Substitutions in an antibody Fv designed against the arabinose operon regulatory protein

The target was the arabinose operon regulatory protein: MNIKSHTNKTEQIIQNAVKYINSNYSDLNVSLESVSDYLNISVSYLSMLFSKNQKISFNKYLVKVRMEKAKELLKFTKDKVINISRLVGYNEVYYFSHSFKKYTGVSPKEFRANV

The starting Fv, with heavy (HC) and light (LC) chains each numbered sequentially, was: VH: DVQLQESGPSLVKPSQTLSLTCSVTGDSVKIGSWSWIRKFPGNRLEYMGYVSYKGKTLYNPSLKSRISITRDTSKNQYYLDLNSVTTEDTATYYCANDLKDYWGQGTLVTVSA VL: DIVLTQSPATLSVTPGNSVSLSCRASQSVEMGLHWYQQKSHESPRLLIKFATLLESGIPSRFSGSGSGTDFTLSINSVETEDFGMYFCQQVYVKLYTFGGGTKLEIK

The two are predicted to dock like this:
């Protein structure tokens, strides 16, 4: 039986974590540690809850949010790849491009050329 | 296999600095959080603190400014320094990762004159 | 600081009987509680994580229950290798804390 009239603590923690990530993904310092500090819980507890409730790890979720935004910026703007990498929370364009290729199968330049 | 091994002196005089090394094999100290825990005579356990990736630390306030946990990623080791020890610091010292699946065997350190 | 109070301090049991060990937190730790066993001259061994999850390789006679402030470790049909110290640890907030321990000994 689902209880729809109240939010349990677990749901609240996860909702706040997701909201924090979605609002702050462009900050290169967002991490399991920084979100755990924001929520005032341990890294171990946040990691366990996130994996159980979101079906993917915290780190994979953060990469997903950043890469989906990067795809959007590549598709709808003419910004340089280095600028897009910074806008989605990467300090190094080489590392961003590697991660983007791992995520999408193609480099950022190739992705933009095919959209 | 992850293995953690404590090393250092078994006897330290009061007012000196207790320095221990944890050598890690099978995992990298660059990733995750690596902690020190001690067990006093009488079986009380105390979480002393950790060092995490990028070198961030968190220390038990009961140890105030006496504690330092550092790491050397090139040697895959991390360290405990506890300043100004007294006989109340006599304990078995363990290194552990924060998953608590892996503990060192522990090393007894006695503080006495 | 979150204080964990374990009771009883010592529990004497005849092998084959079942026991329950209590851990009470000074404030809610939600499901963020681990249980450890420590035998003489050994490192602590994780038994139960996050209140209820049996660690791989731990016999099924061990189980954990509870949430929030009241937690129980149950051992069905205690075996001779089960004697030793048992500790709870909160892992809900940073700067983990341990309970004072329960000694399980032969009656």
């Amino acid at each position: 039986m689902n209880i729809k009239s109240h939010t349990n603590k677990t749901e609240q923690i996860i909702q706040n974590a997701v909201k924090y990530i979605n609002s702050n993904y462009s900050d290169l310092n967002v991490s399991l540690e920084s979100v755990s500090d924001y929520l005032n819980i341990s890294v171990s507890y946040l990691s366990m809850l996130f994996s159980k409730n979101q079906k993917i790890s915290f780190n994979k979720y953060l990469v997903k949010v950043r890469m989906e935004k990067a795809k959007e910026l590549l598709k709808f703007t003419k910004d340089k790849v280095i600028n897009i990498s910074r806008l989605v929370g990467y300090n190094e364009v080489y590392y961003f491009s590697h991660s983007f290729k791992k995520y999408t199968g193609v480099s950022p330049k190739e992705f933009r050329a095919n959209v | 296999d992850v293995q953690l091994q404590e090393s250092g002196p078994s006897l330290v005089k009061p007012s000196q600095t207790l320095s221990l090394t944890c050598s890690v094999t099978g995992d990298s100290v660059k990733i995750g959080s690596w902690s020190w825990i001690r067990k006093f005579p009488g079986n009380r356990l105390e979480y002393m603190g950790y060092v995490s990736y990028k070198g961030k630390t968190l220390y038990n306030p009961s140890l105030k400014s006496r504690i330092s946990i550092t790491r050397d990623t090139s040697k895959n080791q991390y360290y405990l320094d506890l300043n100004s020890v007294t006989t109340e610091d006599t304990a078995t010292y363990y290194c552990a990762n924060d998953l608590k699946d892996y503990w060192g065997q522990g090393t007894l350190v006695t503080v006495s004159a | 600081d979150i204080v964990l109070t374990q009771s009883p301090a010592t529990l004497s049991v005849t092998p084959g009987n079942s026991v329950s060990l209590s851990c009470r937190a000074s404030q809610s730790v939600e499901m963020g509680l681990h249980w450890y066993q420590q035998k003489s001259h050994e490192s602590p061994r994780l038994l139960i994580k996050f209140a209820t999850l049996l660690e791989s390789g731990i016999p099924s006679r061990f189980s954990g229950s509870g949430s929030g402030t009241d937690f129980t470790l149950s051992i069905n049909s205690v075996e001779t290798e089960d004697f030793g110290m048992y500790f709870c640890q909160q892992v809900y907030v940073k700067l983990y804390t341990f309970g004072g321990g329960t000694k399980l000994e032969i009656k």

All structures and binding outcomes here were predicted by a computational model, and none was measured experimentally.

(1) The first mutant combined HC S33->Y, LC M31->L and LC F50->L, and was predicted to bind better than the starting Fv. HC Y33 reached target E33 and V43, where the short serine had made no lasting contact. LC L31 lost a backbone hydrogen bond to target Y45, while LC L50 kept target Y45 and M48 and exchanged S44 for the nonpolar L49. The added aromatic packing may have helped, although no substitution was isolated. This mutant became the parent, the basis for further substitutions.

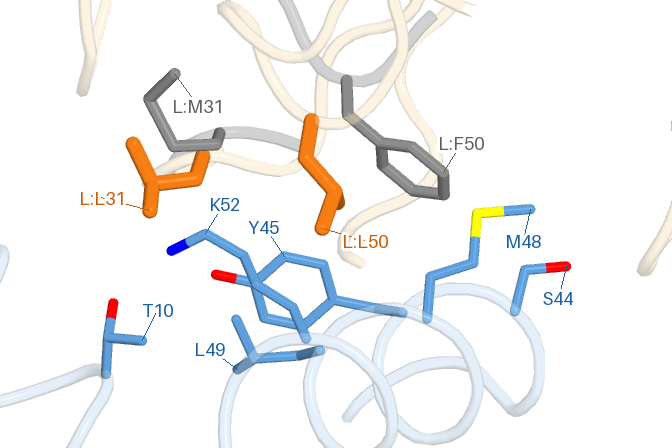
LC F50->L and M31->L near target T10, Y45, M48 and L49, with old side chains gray, new ones orange and target residues blue. Only one of the repeated predictions is pictured each time, with dashes for its possible hydrogen bonds; some don't hold up in repeat predictions, and the text doesn't count them.

(2) HC S52->V, HC D98->N and LC Y96->R together were predicted to be harmful. HC V52 lost a marginal contact with target E33, whereas HC N98 preserved the backbone hydrogen bond to target S44. LC R96 still hydrogen-bonded to target S44 but lacked the ring's packing against S42 and S44. HC Y33 and Y50 also lost interactions with target E33, so the cost may have been spread across several sites.

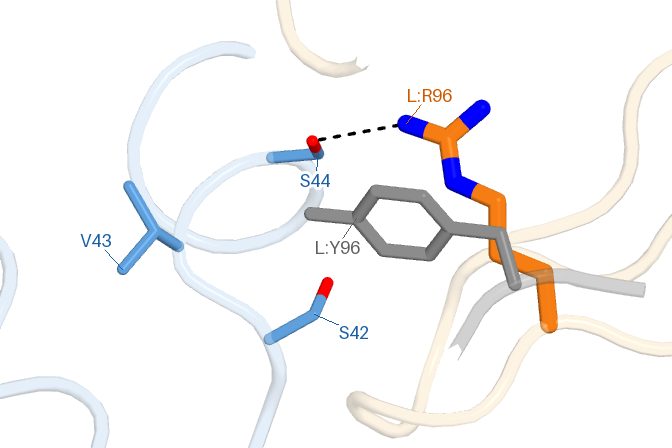
LC Y96->R beside target S42, V43 and S44.

(3) With LC Y92->S, the Fv was predicted to bind more weakly than the parent. Serine kept the backbone-to-backbone hydrogen bond with target S42 and the contact with target Y45, but no longer reached I41. This suggested that a large side chain was needed to cover that hydrophobic target residue.

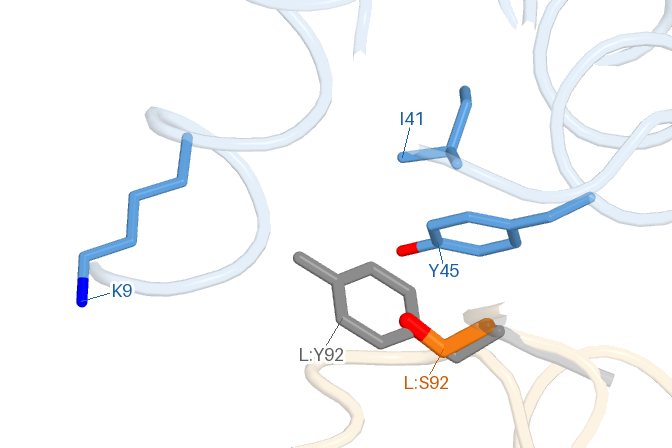
LC Y92->S with target K9, I41 and Y45.

(4) A mutant carrying HC Y33->S, LC L31->N and LC L50->F was less likely to bind, by the model. Restoring HC S33 removed the packing against target E33 and V43, and LC F50 retained target Y45 and M48 but not L49. LC N31 lay against target Y45 and hydrogen-bonded to it, which apparently did not offset the losses.

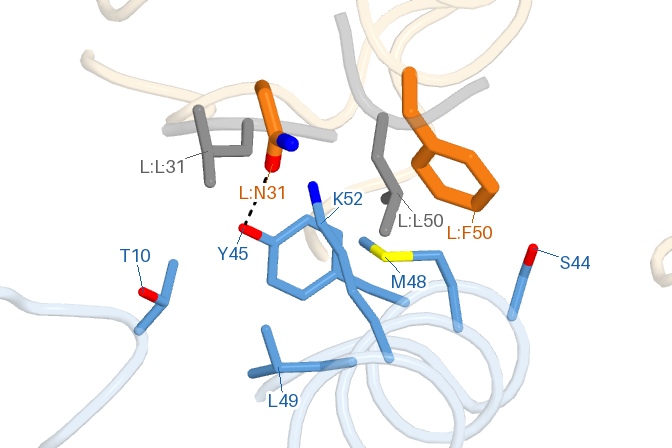
LC L50->F and L31->N near target T10, Y45, M48 and L49.

(5) HC L99->A was predicted to weaken binding. Leucine had rested against target S44, whereas alanine only grazed target M48, and the neighbouring HC D98 lost its backbone hydrogen bond to target S44. A methyl group was probably too small to keep this loop seated on the target helix.

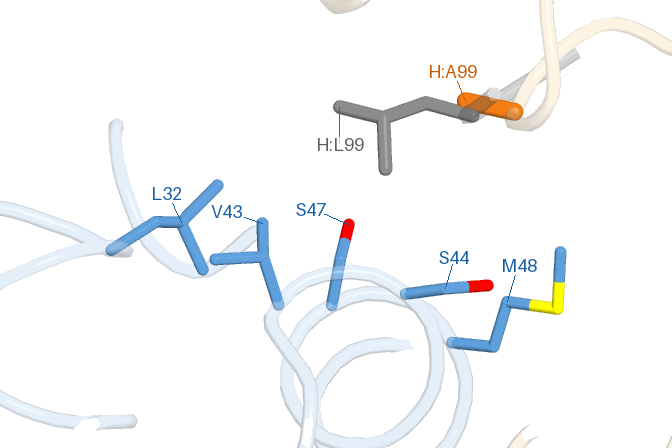
HC L99->A with target V43, S44, S47 and M48.

(6) The pair HC Y53->R and HC L58->Y was predicted to be helpful, and the mutant became the parent. HC Y53 had brushed target S31, L32 and E33, and arginine brushed only S31. Neither residue at HC 58 engaged the target consistently. The contacts did not explain the gain.

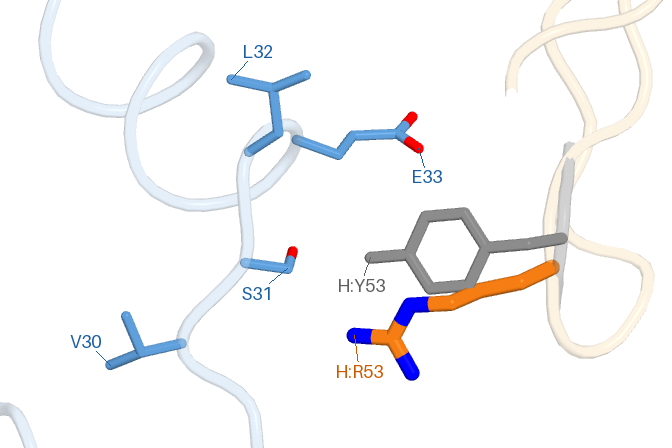
HC Y53->R near target S31, L32 and E33.

(7) Combining HC Y33->N, HC L99->I and LC G32->S made the Fv far less likely to bind, by the model. In the parent, HC Y33 had covered target L32 and V43, HC L99 had met target S44, and LC G32 had lightly touched target Y45. The mutant could not be placed reliably, so its contacts were unknown. Loss of the ring, altered branching and crowding at the former glycine were all possible causes.

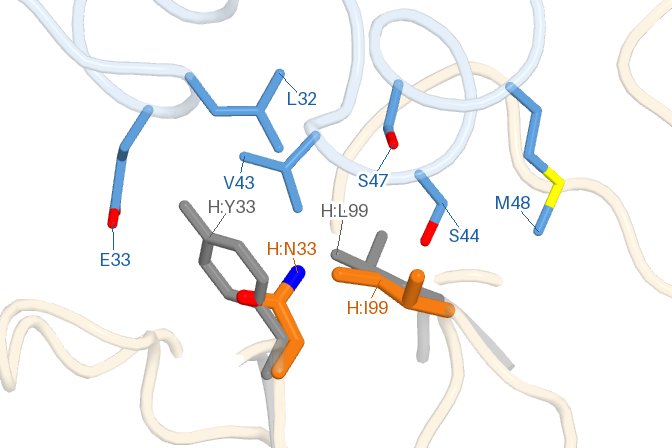
HC L99->I and Y33->N, overlaid on the parent's pose, with target L32, E33, V43 and S44.

(8) The mutant with HC Y50->K and LC E30->I was predicted to bind much worse. HC K50 lost the tyrosine's hydrogen bond to target E33, and formed no salt bridge despite its complementary charge. LC I30 lay against target H6 and K9 but could not reproduce the glutamate's hydrogen bond to H6 or salt bridge with K9. HC D98 and LC Y96 also lost their bonds to target S44. Removing polar interactions at separate sites plausibly accounted for the large effect.

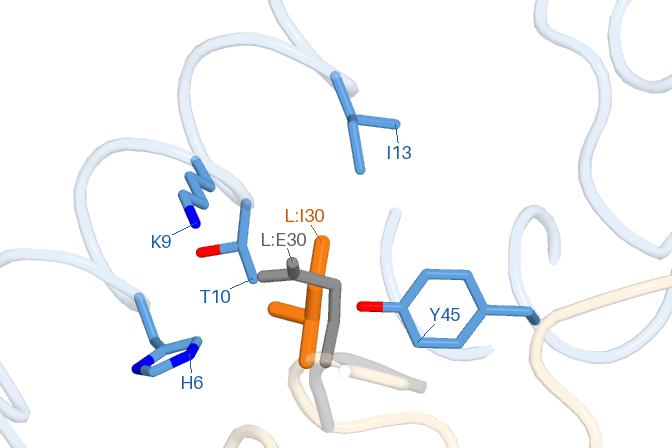
LC E30->I beside target H6, K9 and T10.

(9) HC Y33->T, LC V93->N and LC Y96->V were jointly predicted to be harmful. HC T33 only skimmed target V43, where tyrosine had covered both L32 and V43. LC V96 gave up the contacts with target S42 and S44, and LC 93 remained peripheral. The smaller side chains probably left the surface poorly filled, although their effects could not be separated.

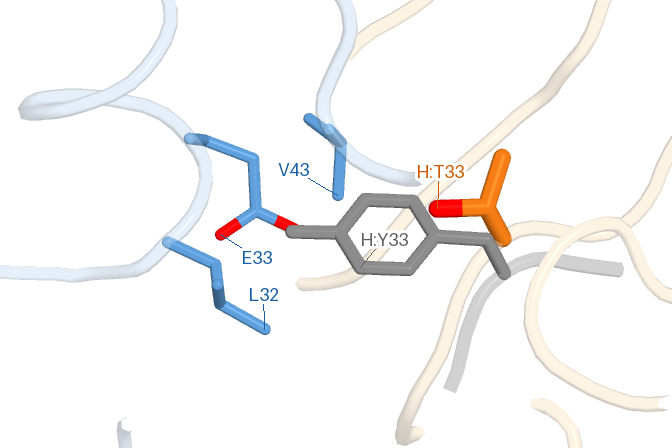
HC Y33->T with target L32, E33 and V43.

(10) LC Y92->V gave a mutant predicted to bind more weakly. Like serine, valine maintained the backbone bond with target S42 and the contact with target Y45 while losing I41. LC Y96 also lost its hydrogen bond to target S44. Hydrophobicity alone thus seemed insufficient at LC 92 without the reach of the ring.

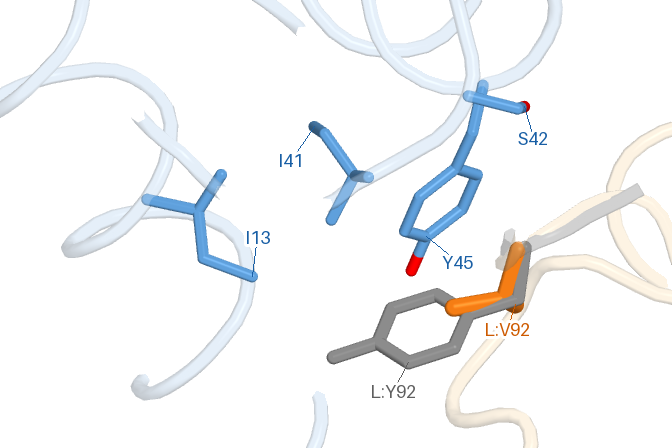
LC Y92->V with target I41, S42 and Y45.

(11) After HC L99->Y, the Fv was less likely to bind, by the model. Tyrosine lay against target S47 and M48 instead of S44, and both HC D98 and LC Y96 lost hydrogen bonds to target S44. Together with the alanine result, this pointed to a space suited to a medium-sized side chain.

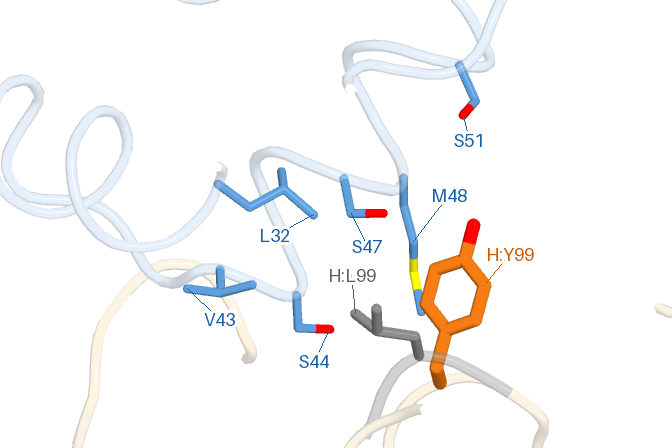
HC L99->Y near target S44, S47 and M48.

(12) LC L50->F with LC Y96->Q was predicted to be harmless, but offered no clear gain, and the parent was retained. LC F50 exchanged target L49 for S44 while keeping Y45 and M48. LC Q96 lost the tyrosine's contacts with target S42 and S44, and HC L99 gained target L32 and V43. Either the new packing compensated, or LC Y96 mattered less than its contacts implied.

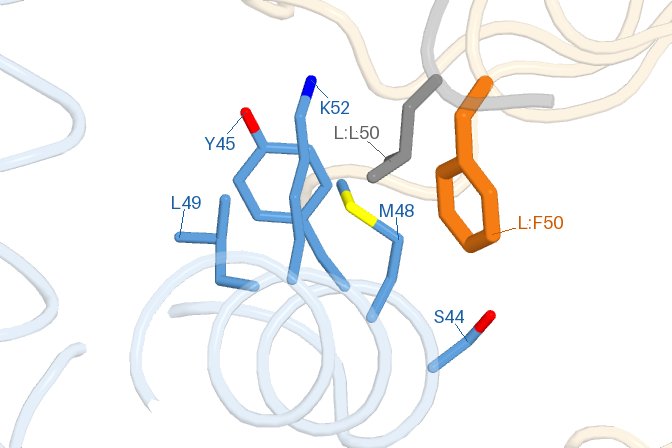
LC L50->F with target S44, Y45, M48 and L49.

(13) The LC V93->H mutant was predicted to bind more tightly and became the parent. Valine had made glancing contact with target N40 and S42, and histidine merely grazed S42. HC L99 newly met target S47, so a small shift in the fit may have contributed, but the histidine's own contacts offered no explanation.

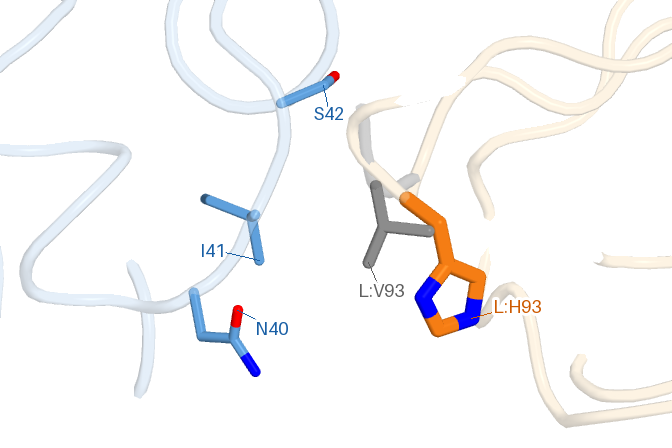
LC V93->H beside target N40, I41 and S42.

(14) Introducing HC Y33->F, LC L53->Y and LC H93->Q was predicted to worsen binding. HC F33 preserved the packing against target L32, E33 and V43 but lacked the hydroxyl that had hydrogen-bonded to E33 in this parent. LC Y53 still met target K52, LC Q93 still grazed target S42, and HC L99 lost target S47. The missing hydroxyl was a plausible cause, though it was not tested alone.

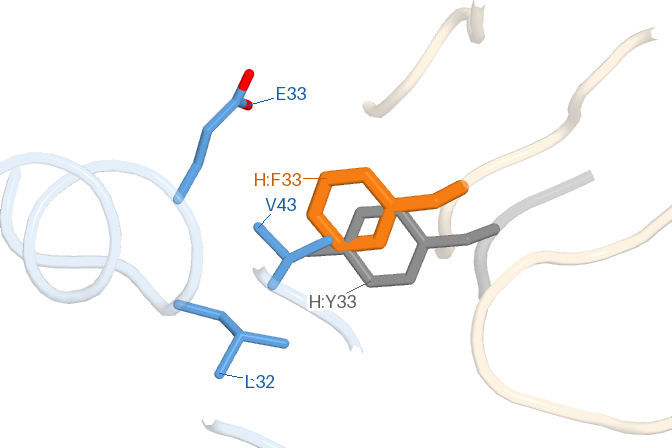
HC Y33->F with target L32, E33 and V43.

(15) A mutant bearing HC Y33->F, HC S52->Y and HC K56->N was predicted to bind worse than the parent. HC F33 kept target L32 and V43 but lost E33, and HC Y52 replaced the serine's hydrogen bond to target E33 with simple packing. HC N56, like the lysine, made only faint contact there. The target carboxylate appeared to prefer well-placed hydrogen-bond donors to added bulk.

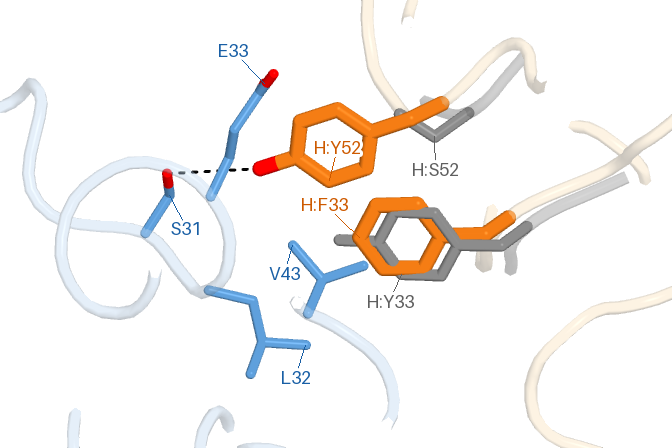
HC Y33->F and S52->Y near target L32, E33 and V43.

The best design was mutant 13, which was predicted to bind far better than the starting Fv. It carried HC S33->Y, Y53->R and L58->Y, together with LC M31->L, F50->L and V93->H.

Its sequence was: VH: DVQLQESGPSLVKPSQTLSLTCSVTGDSVKIGYWSWIRKFPGNRLEYMGYVSRKGKTYYNPSLKSRISITRDTSKNQYYLDLNSVTTEDTATYYCANDLKDYWGQGTLVTVSA VL: DIVLTQSPATLSVTPGNSVSLSCRASQSVELGLHWYQQKSHESPRLLIKLATLLESGIPSRFSGSGSGTDFTLSINSVETEDFGMYFCQQVYHKLYTFGGGTKLEIK

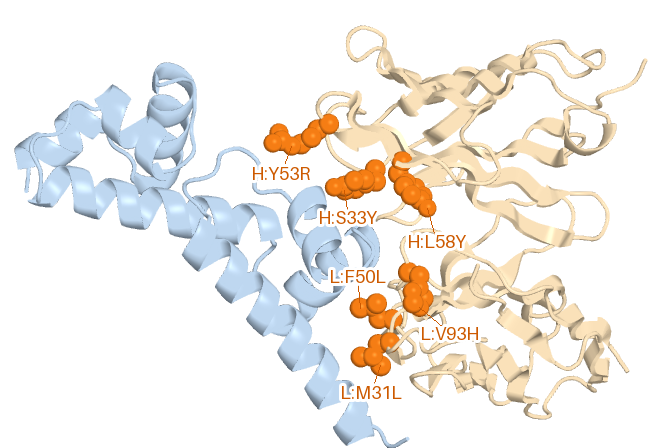
The final complex, with the target pale blue, the Fv pale orange and side chains that differ from the start as orange spheres.

Overall, the predictions favored a binder that covered the target from I41 to M48 and supplied polar partners around that stretch. The clearest evidence, from single substitutions, supported tyrosine at LC 92 against target I41 and Y45, a medium-sized leucine at HC 99 against target S44 and S47, and, for unclear reasons, histidine at LC 93. Combined substitutions suggested a tyrosine at HC 33 over target L32 and V43, hydroxyls at HC 33 and 52 for target E33, and an acidic residue at LC 30 for target H6 and K9. The best design also retained backbone hydrogen bonds from LC V91 and Y92 to target S42, a salt bridge from LC K94 to target D37, and a hydrophobic LC 50 against target Y45 and M48. The predictions disfavored shrinking LC 92 and making HC 99 much smaller or larger, as well as combinations that removed the HC 33 ring or the polar partners of target E33, H6 and K9.